The target is a bacterial NadR/Ttd14 AAA domain-containing protein.

Its sequence: MEEQVKIALLGSHGVGKTTLCYDLAARLKRLDQSVEIVREVARQCPLPLNRQTTLAAQQWILHRQITDELAAANLADVVLCDRSALDNYAYLVARLGPRQELEPLVADWMRGYDALFKVPILQAPRYDGTRDLSEEFQVAIDRQIDELLVHFGSACVRLDPSRRARWPEDILRDVGLGNNPAQFGLFDGPG

Our starting minibinder: QSELNKKAFKAFMEILKAIIKYKGPNKISEAMIEALASSLADVSGDGTSVEYFKEEIREAIKANQ

Co-folded model of the target and the binder:
């Protein structure tokens, strides 16, 4: 039946989710796992991303993410998502406010991920204590994602900023895909 | 605006077709139907109701069973 594992990386733009997805995929391929990455789709949107089209564009992005996740599920046993349905909804909410008509779909779709990992903002704040508008938006989206995780009741592992170099290992261990006793021979037991 | 509405509508109809293809008609949830119908109503720009698009989506699903 379904041995499939669907993993999503959540987080604001510019936090390195895409690079982490590729690192995870490379590691999974070395473990002989069938893997497909679902990339973020905003740059493929056929609609302009401007003030008049933002609602249509954001709705397209949400539904296209869901569609790409469905396609990937037909191709691989491990599906790695660069963003979840919740992330995409967060951009919509941040720009336009909540849309009641979309929330049952987002809530339902979030239950379909086997594991969720929140990638933190890692940037040192400053040498002068200020942020520009793009940094303010990055933080606003990060906060919106956190609020929606609570709102939808979605369990999400928060990646520890101090362990950045170990995140791929941490993720694989959490989902039970990083352990290969035959390769190591001696690593078993509770410790 | 009318040309943009047509472009958006076409884009969402392509999404509907892909969802039916990949999910299969028997596994499309009411939440998905509601969200797609709402999106189609938003982009149609002519006052067509969410209920009209829900019926159209259900008919498309039946046609693929």
């Amino acid at each position: 039946m379904e041995e499939q594992v669907k993993i999503a990386l959540l987080g604001s733009h510019g936090v390195g989710k895409t690079t982490l997805c590729y690192d995870l995929a490379a590691r999974l391929k070395r473990l002989d796992q069938s893997v497909e990455i679902v990339r973020e789709v905003a740059r493929q949107c056929p609609l302009p991303l401007n003030r008049q089209t933002t609602l249509a564009a954001q709705q397209w992005i949400l539904h296209r993410q869901i569609t790409d996740e469905l396609a990937a599920a037909n191709l691989a046993d491990v599906v790695l998502c660069d963003r979840s349905a919740l992330d995409n909804y967060a951009y919509l909410v941040a720009r336009l406010g909540p849309r009641q008509e979309l929330e049952p779909l987002v809530a339902d779709w979030m239950r379909g991920y086997d594991a969720l990992f929140k990638v933190p903002i890692l940037q040192a704040p400053r040498y002068d204590g200020t942020r520009d508008l793009s940094e303010e938006f990055q933080v606003a989206i990060d906060r919106q994602i956190d609020e929606l995780l609570v709102h939808f009741g979605s369990a999400c592992v928060r990646l520890d900023p101090s362990r950045r170099a170990r995140w791929p290992e941490d993720i694989l261990r959490d989902v039970g895909l990083g352990n290969n006793p035959a390769q190591f021979g001696l690593f078993d037991g509770p410790g | 605006q009318s040309e943009l509405n047509k472009k958006a509508f076409k884009a969402f109809m392509e999404i509907l077709k892909a969802i039916i293809k990949y999910k299969g008609p028997n596994k499309i949830s009411e939440a998905m139907i509601e969200a797609l119908a709402s999106s189609l109503a938003d982009v149609s720009g002519d006052g067509t109701s969410v209920e009209y698009f829900k019926e159209e989506i259900r008919e498309a699903i039946k046609a693929n069973q």

Every structure and every effect of a sequence change here is inferred from computer predictions, with nothing measured.

## Round 1: Position 23

We begin with lysine 23 to glutamine, in the binder's first helix, where the lysine rests against the target's Leu70. If the binder undergoes this replacement, the complex is predicted to form more readily. Gln23 still touches Leu70, while the binder's Met32 loses contact with the target's Trp109, so the contacts don't explain the gain. This variant becomes the parent sequence, the one we edit and compare against.

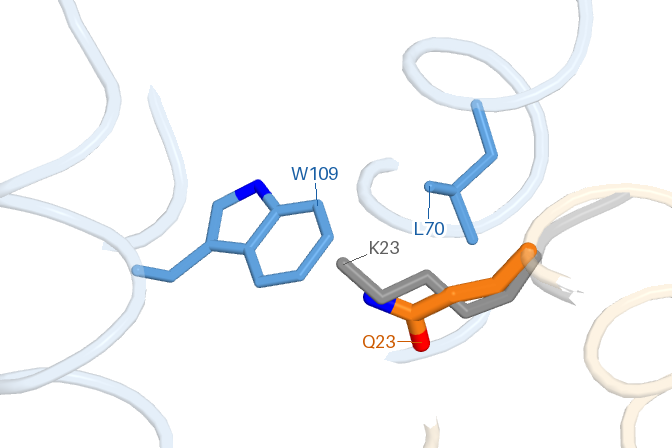
Lysine 23 to glutamine, with the old side chain gray, the new one orange, and the target's Leu70 and Trp109 blue. Here and below, any dashes link polar atoms that lie close in one sampled model; the description keeps to bonds found in a majority of the models.

## Round 2: Positions 12, 22, 31 and 39

Now take phenylalanine 12 to tyrosine, tyrosine 22 to valine, alanine 31 to phenylalanine and serine 39 to asparagine. From the first helix, Phe12 meets the target's Gln59, Trp60 and His63, and Tyr22 its Leu70 and Ala71. From the second, Ala31 meets the target's Pro104 and Leu105, and Ser39 hydrogen-bonds to its Gln59 and His63.

With these replacements, the modelled complex seems more loosely bound, so the parent stays. Tyr12 hydrogen-bonds to the target's Ala56 backbone but leaves Gln59 and His63, while the other new residues keep their partners. Position 12 is a suspect, though we can't separate the effects.

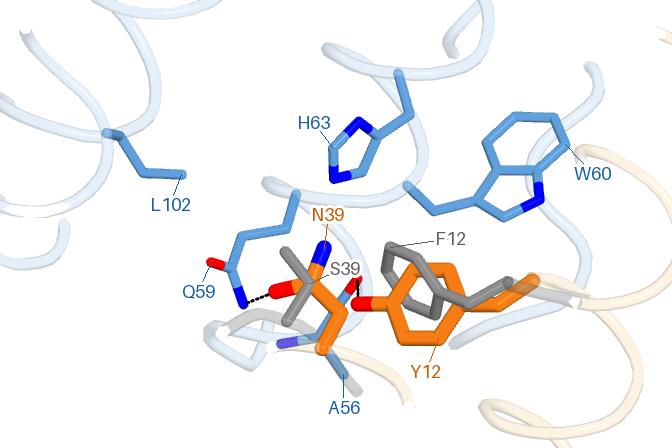
Phenylalanine 12 to tyrosine and serine 39 to asparagine, beside the target's Ala56, Gln59, Trp60 and His63.

## Round 3: Positions 12, 32, 35 and 36

Next come phenylalanine 12 to tryptophan, methionine 32 to leucine, alanine 35 to proline and leucine 36 to aspartate. Phe12 and Leu36 share the target's His63, and Met32 and Ala35 share its Leu105.

What this set does, basically, is sharply reduce predicted binding, and we drop it. The binder can't be placed reliably. Proline may disrupt the second helix, or aspartate may bury a charge.

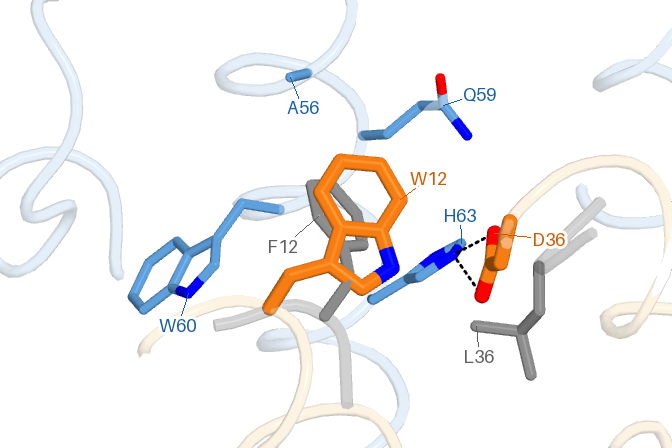
Phenylalanine 12 to tryptophan and leucine 36 to aspartate, with the target's Gln59, Trp60 and His63.

## Round 4: Position 35

Consider alanine 35 to glycine, which removes a methyl group lying against the target's Leu105. Here's my read on the prediction: probably no real difference, so the parent keeps alanine. Gly35 only grazes the target's His63, Glu101 and Leu102, and the binder's Ile15 picks up the target's Arg64. The methyl apparently contributes little.

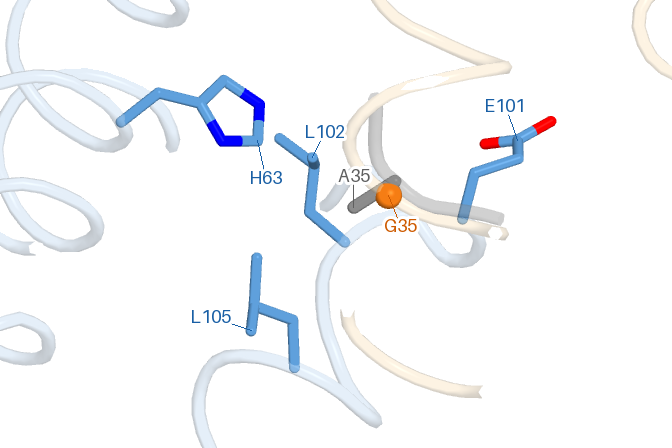
Alanine 35 to glycine, among the target's His63, Glu101, Leu102 and Leu105.

## Round 5: Positions 9, 26, 35 and 42

This round combines phenylalanine 9 to valine, asparagine 26 to aspartate, alanine 35 to serine and aspartate 42 to phenylalanine. Phe9, in the first helix, and Asn26, in a loop, have no steady target partner. Ala35 touches the target's Leu105. Asp42, further along the second helix, touches the target's Leu55, hydrogen-bonds to Gln59 and forms a salt bridge with Arg99.

If the binder takes these on, the complex is expected to form more readily, and all four enter the parent sequence. Ser35 keeps Leu105 and hydrogen-bonds to the target's His63, as the binder's Ser39 gives up its own bond there. Phe42 trades the polar interactions for contact with the target's Leu55 and Ala56. The binder's Ile15 also reaches the target's Arg64, and Tyr22 gains a backbone hydrogen bond to the target's Asn74. Either the serine's bond or the ring's nonpolar surface could be helping, but neither is tested alone.

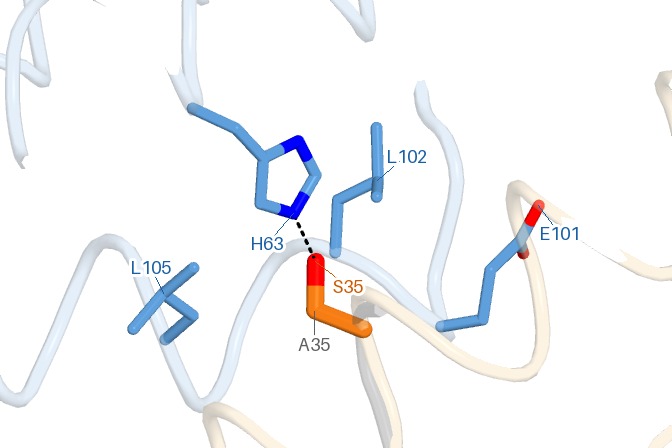
Alanine 35 to serine, among the target's His63, Glu101, Leu102 and Leu105.

## Round 6: Positions 8, 19, 31 and 36

Now we have alanine 8 to tyrosine, isoleucine 19 to methionine, alanine 31 to proline and leucine 36 to alanine. On the target, Ala8 touches Leu47, Ile19 touches Leu70, Ala31 touches Pro104 and Leu105, and Leu36 touches His63.

With these replacements, the computed complex seems far more loosely bound, and we keep the parent. No dependable arrangement emerges. Tyrosine may be too large for alanine's place, though any of the four could contribute.

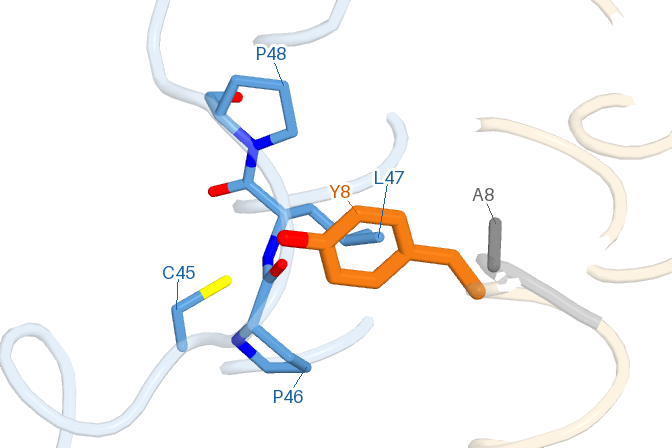
Alanine 8 to tyrosine, overlaid on the parent's pose near the target's Pro46, Leu47 and Pro48.

## Round 7: Position 12

Here is phenylalanine 12 to glutamine, on its own. Remember that the ring lies against the target's Gln59, Trp60 and His63. What this does, basically, is cut predicted binding severely, so phenylalanine stays. Gln12 retains Trp60 and hydrogen-bonds to His63, while the binder's Ile19 loses the target's Leu70. A new hydrogen bond, it seems, can't repay the loss of hydrophobic surface.

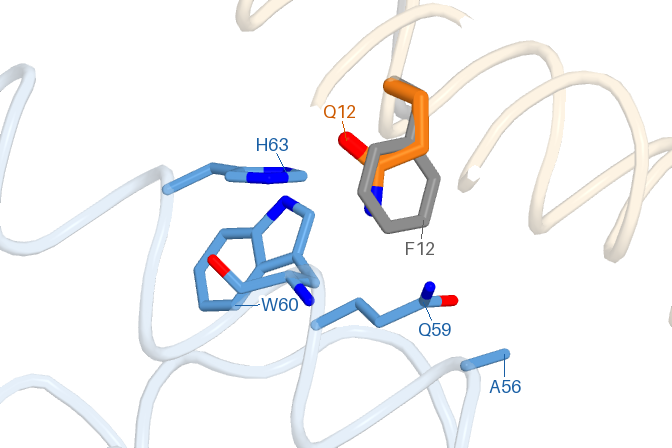
Phenylalanine 12 to glutamine, with the target's Gln59, Trp60 and His63.

## Round 8: Position 12 again

What about phenylalanine 12 to threonine, which offers those same target residues a short, branched, polar side chain? My read on the prediction: probably a large loss in affinity, and the parent stands. Thr12 makes no lasting contact, and the binder's Ser39 loses its hydrogen bond to the target's Gln59. Threonine is plausibly too small and too polar to cover this patch.

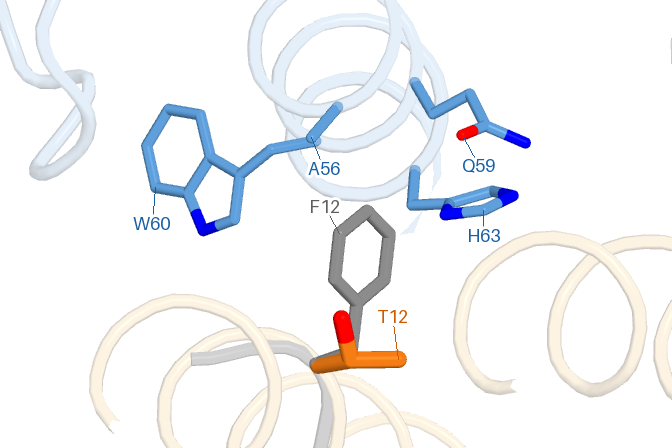
Phenylalanine 12 to threonine, with the target's Gln59, Trp60 and His63.

## Round 9: Position 19

Moving along the first helix, we come to isoleucine 19 to glutamate. The isoleucine leans on the target's Leu70. If the binder undergoes this replacement, the complex is predicted to form far less readily, so Ile19 remains. There is no trustworthy placement to inspect, but a charge beside leucine would probably lose contact with water and get little in return.

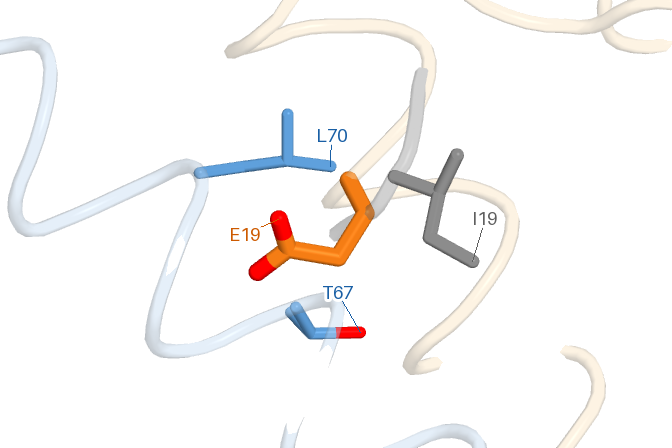
Isoleucine 19 to glutamate, overlaid on the parent's pose beside the target's Thr67 and Leu70.

## Round 10: Position 22

One turn further is tyrosine 22 to methionine. Tyr22 covers the target's Leu70 and Ala71 and has that backbone hydrogen bond to Asn74. With methionine, the modelled complex seems more loosely bound, and we keep tyrosine. Met22 still reaches Leu70 and Ala71, but the bond is gone. Perhaps the rigid ring seats this end of the helix better than a flexible chain does.

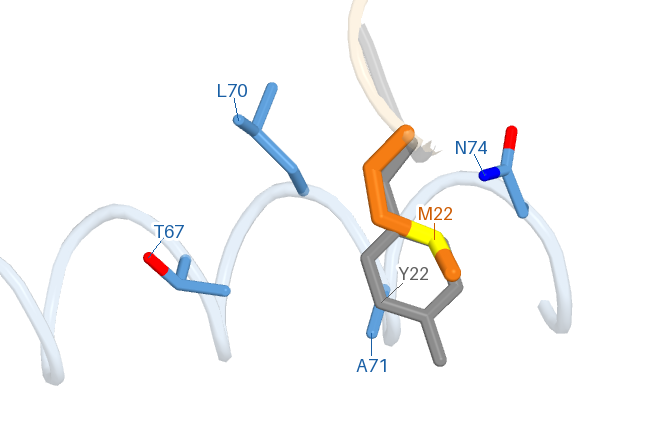
Tyrosine 22 to methionine, near the target's Leu70, Ala71 and Asn74.

## Round 11: Positions 11, 22, 31 and 42

Take alanine 11 to leucine, tyrosine 22 to lysine, alanine 31 to tyrosine and phenylalanine 42 to isoleucine. Ala11 just brushes the target's Pro46 and Trp60. Tyr22 sits by the target's Leu70, Ala31 by its Pro104 and Leu105, and Phe42 by its Leu55 and Ala56.

What these do, basically, is greatly reduce computed binding, and none is kept. The binder shifts, and Lys22 has no steady partner. On the target, Leu11 presses against Pro46 and Trp60, Tyr31 hydrogen-bonds to the Leu105 backbone, and Ile42 meets Leu55 and Gln59. But the binder's Lys7, Phe12 and Ile15 all lose contacts. Added bulk at the alanine positions may be displacing the helices.

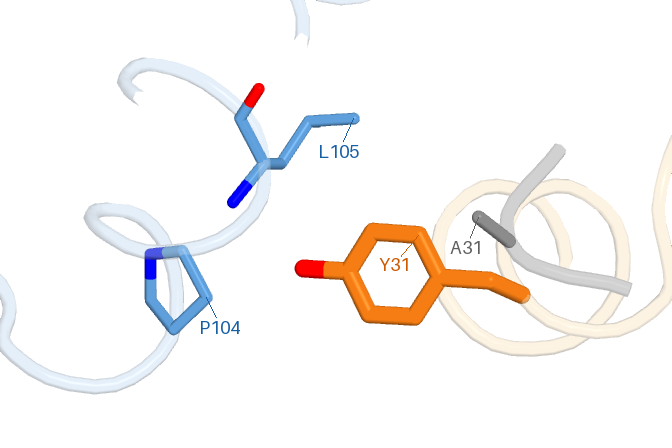
Alanine 31 to tyrosine, by the target's Pro104 and Leu105, with the parent overlaid on the new pose.

## Round 12: Position 32

Now for methionine 32 to isoleucine, where the second helix meets the target's Leu105. Here's my read: probably a loss in predicted affinity, so methionine stays. Ile32 only skims the target's Leu105 and Trp109. A side chain that branches close to the backbone may lack the reach.

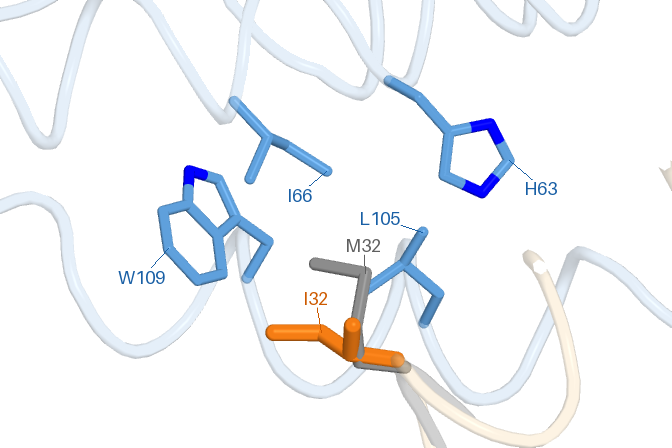
Methionine 32 to isoleucine, among the target's His63, Ile66, Leu105 and Trp109.

## Round 13: Position 32 again

Methionine 32 to phenylalanine puts a ring at that same contact with the target's Leu105. If the binder makes this change, the complex is expected to form less readily, and the parent holds. Phe32 touches the target's His63 and Leu105, and the binder's Ala18 and Ile19 gain the target's Thr67, but Phe12 loses His63. The rings may compete for space, whereas slender methionine can reach without crowding.

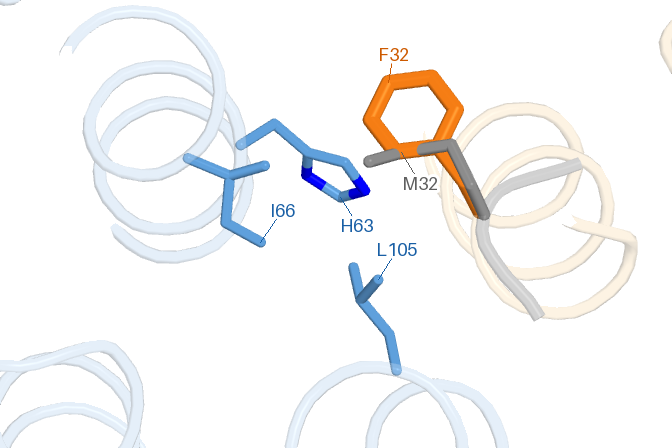
Methionine 32 to phenylalanine, among the target's His63, Ile66 and Leu105.

## Round 14: Positions 8, 11, 15 and 29

Here we combine alanine 8 to glycine, alanine 11 to leucine, isoleucine 15 to leucine and serine 29 to alanine. Ala8 contacts the target's Leu47, and Ile15 its Trp60, His63 and Arg64. Ala11 lightly touches the target's Pro46 and Trp60, and Ser29, in a loop, its Asp108.

With this set, the predicted complex seems far more loosely bound, so we set it aside. The binder moves, Leu15 retains only His63, and the other new residues find no stable partner. Glycine may loosen the helix, or Leu11, present in round 11's shift too, may push it away. Neither is isolated.

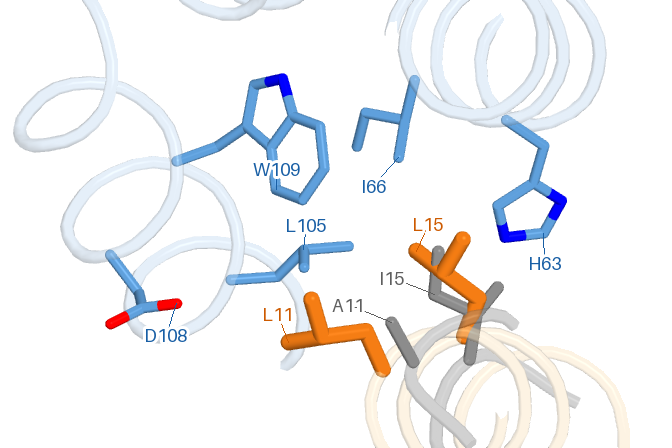
Isoleucine 15 to leucine and alanine 11 to leucine, with the target's His63, Leu105 and Trp109 and the parent overlaid on the new pose.

## Round 15: Position 12 revisited

Consider phenylalanine 12 to leucine, where the ring meets the target's Gln59, Trp60 and His63. What this does, basically, is leave predicted binding about as it was, and the parent keeps phenylalanine. Leu12 makes only glancing contact with those residues, so contacts alone don't explain it. Set beside glutamine and threonine, it suggests that a sizeable nonpolar side chain matters more than aromaticity.

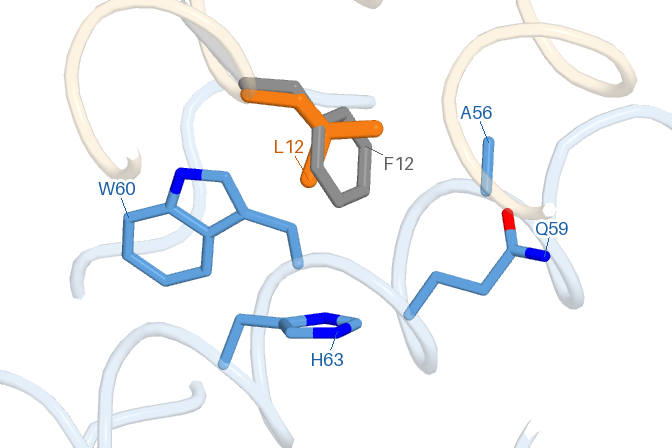
Phenylalanine 12 to leucine, with the target's Gln59, Trp60 and His63.

## What this target wants

The best design is the parent sequence from round 5, carrying Val9, Gln23, Asp26, Ser35 and Phe42. Its interface is confidently modelled, and it is predicted to bind far better than our starting point.

Its sequence: QSELNKKAVKAFMEILKAIIKYQGPDKISEAMIESLASSLAFVSGDGTSVEYFKEEIREAIKANQ

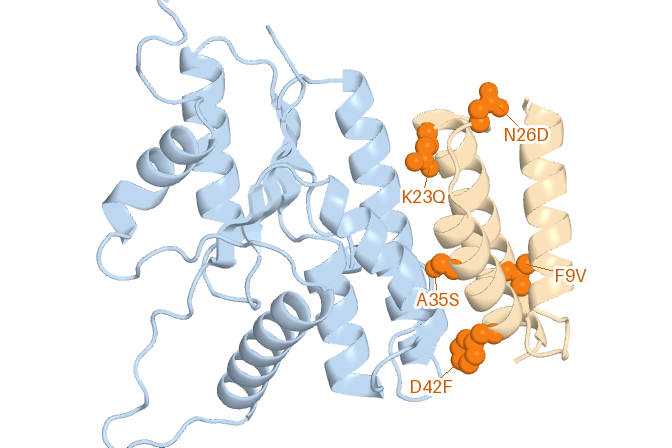
The whole final complex, with the target pale blue, the binder pale orange, and side chains that differ from the start as orange spheres.

So, the predictions favor a largely hydrophobic first helix. Binder position 12 wants phenylalanine or leucine by the target's Trp60 and His63, with Ile15 alongside. Near the target's Leu70, isoleucine is much preferred to glutamate at 19, and tyrosine beats methionine at 22.

On the second helix, they favor methionine at 32, against the target's Leu105. Serine at 35, bonded to the target's His63, and phenylalanine at 42, over its Leu55 and Ala56, are supported only as part of a group.

They advise against polar side chains at 12, negative charge at 19, and isoleucine or phenylalanine at 32. More tentatively, keep positions 8, 11 and 31 as alanine and keep proline out of the helices. And be wary of gaining a new contact at the expense of the hydrophobic ones already in place.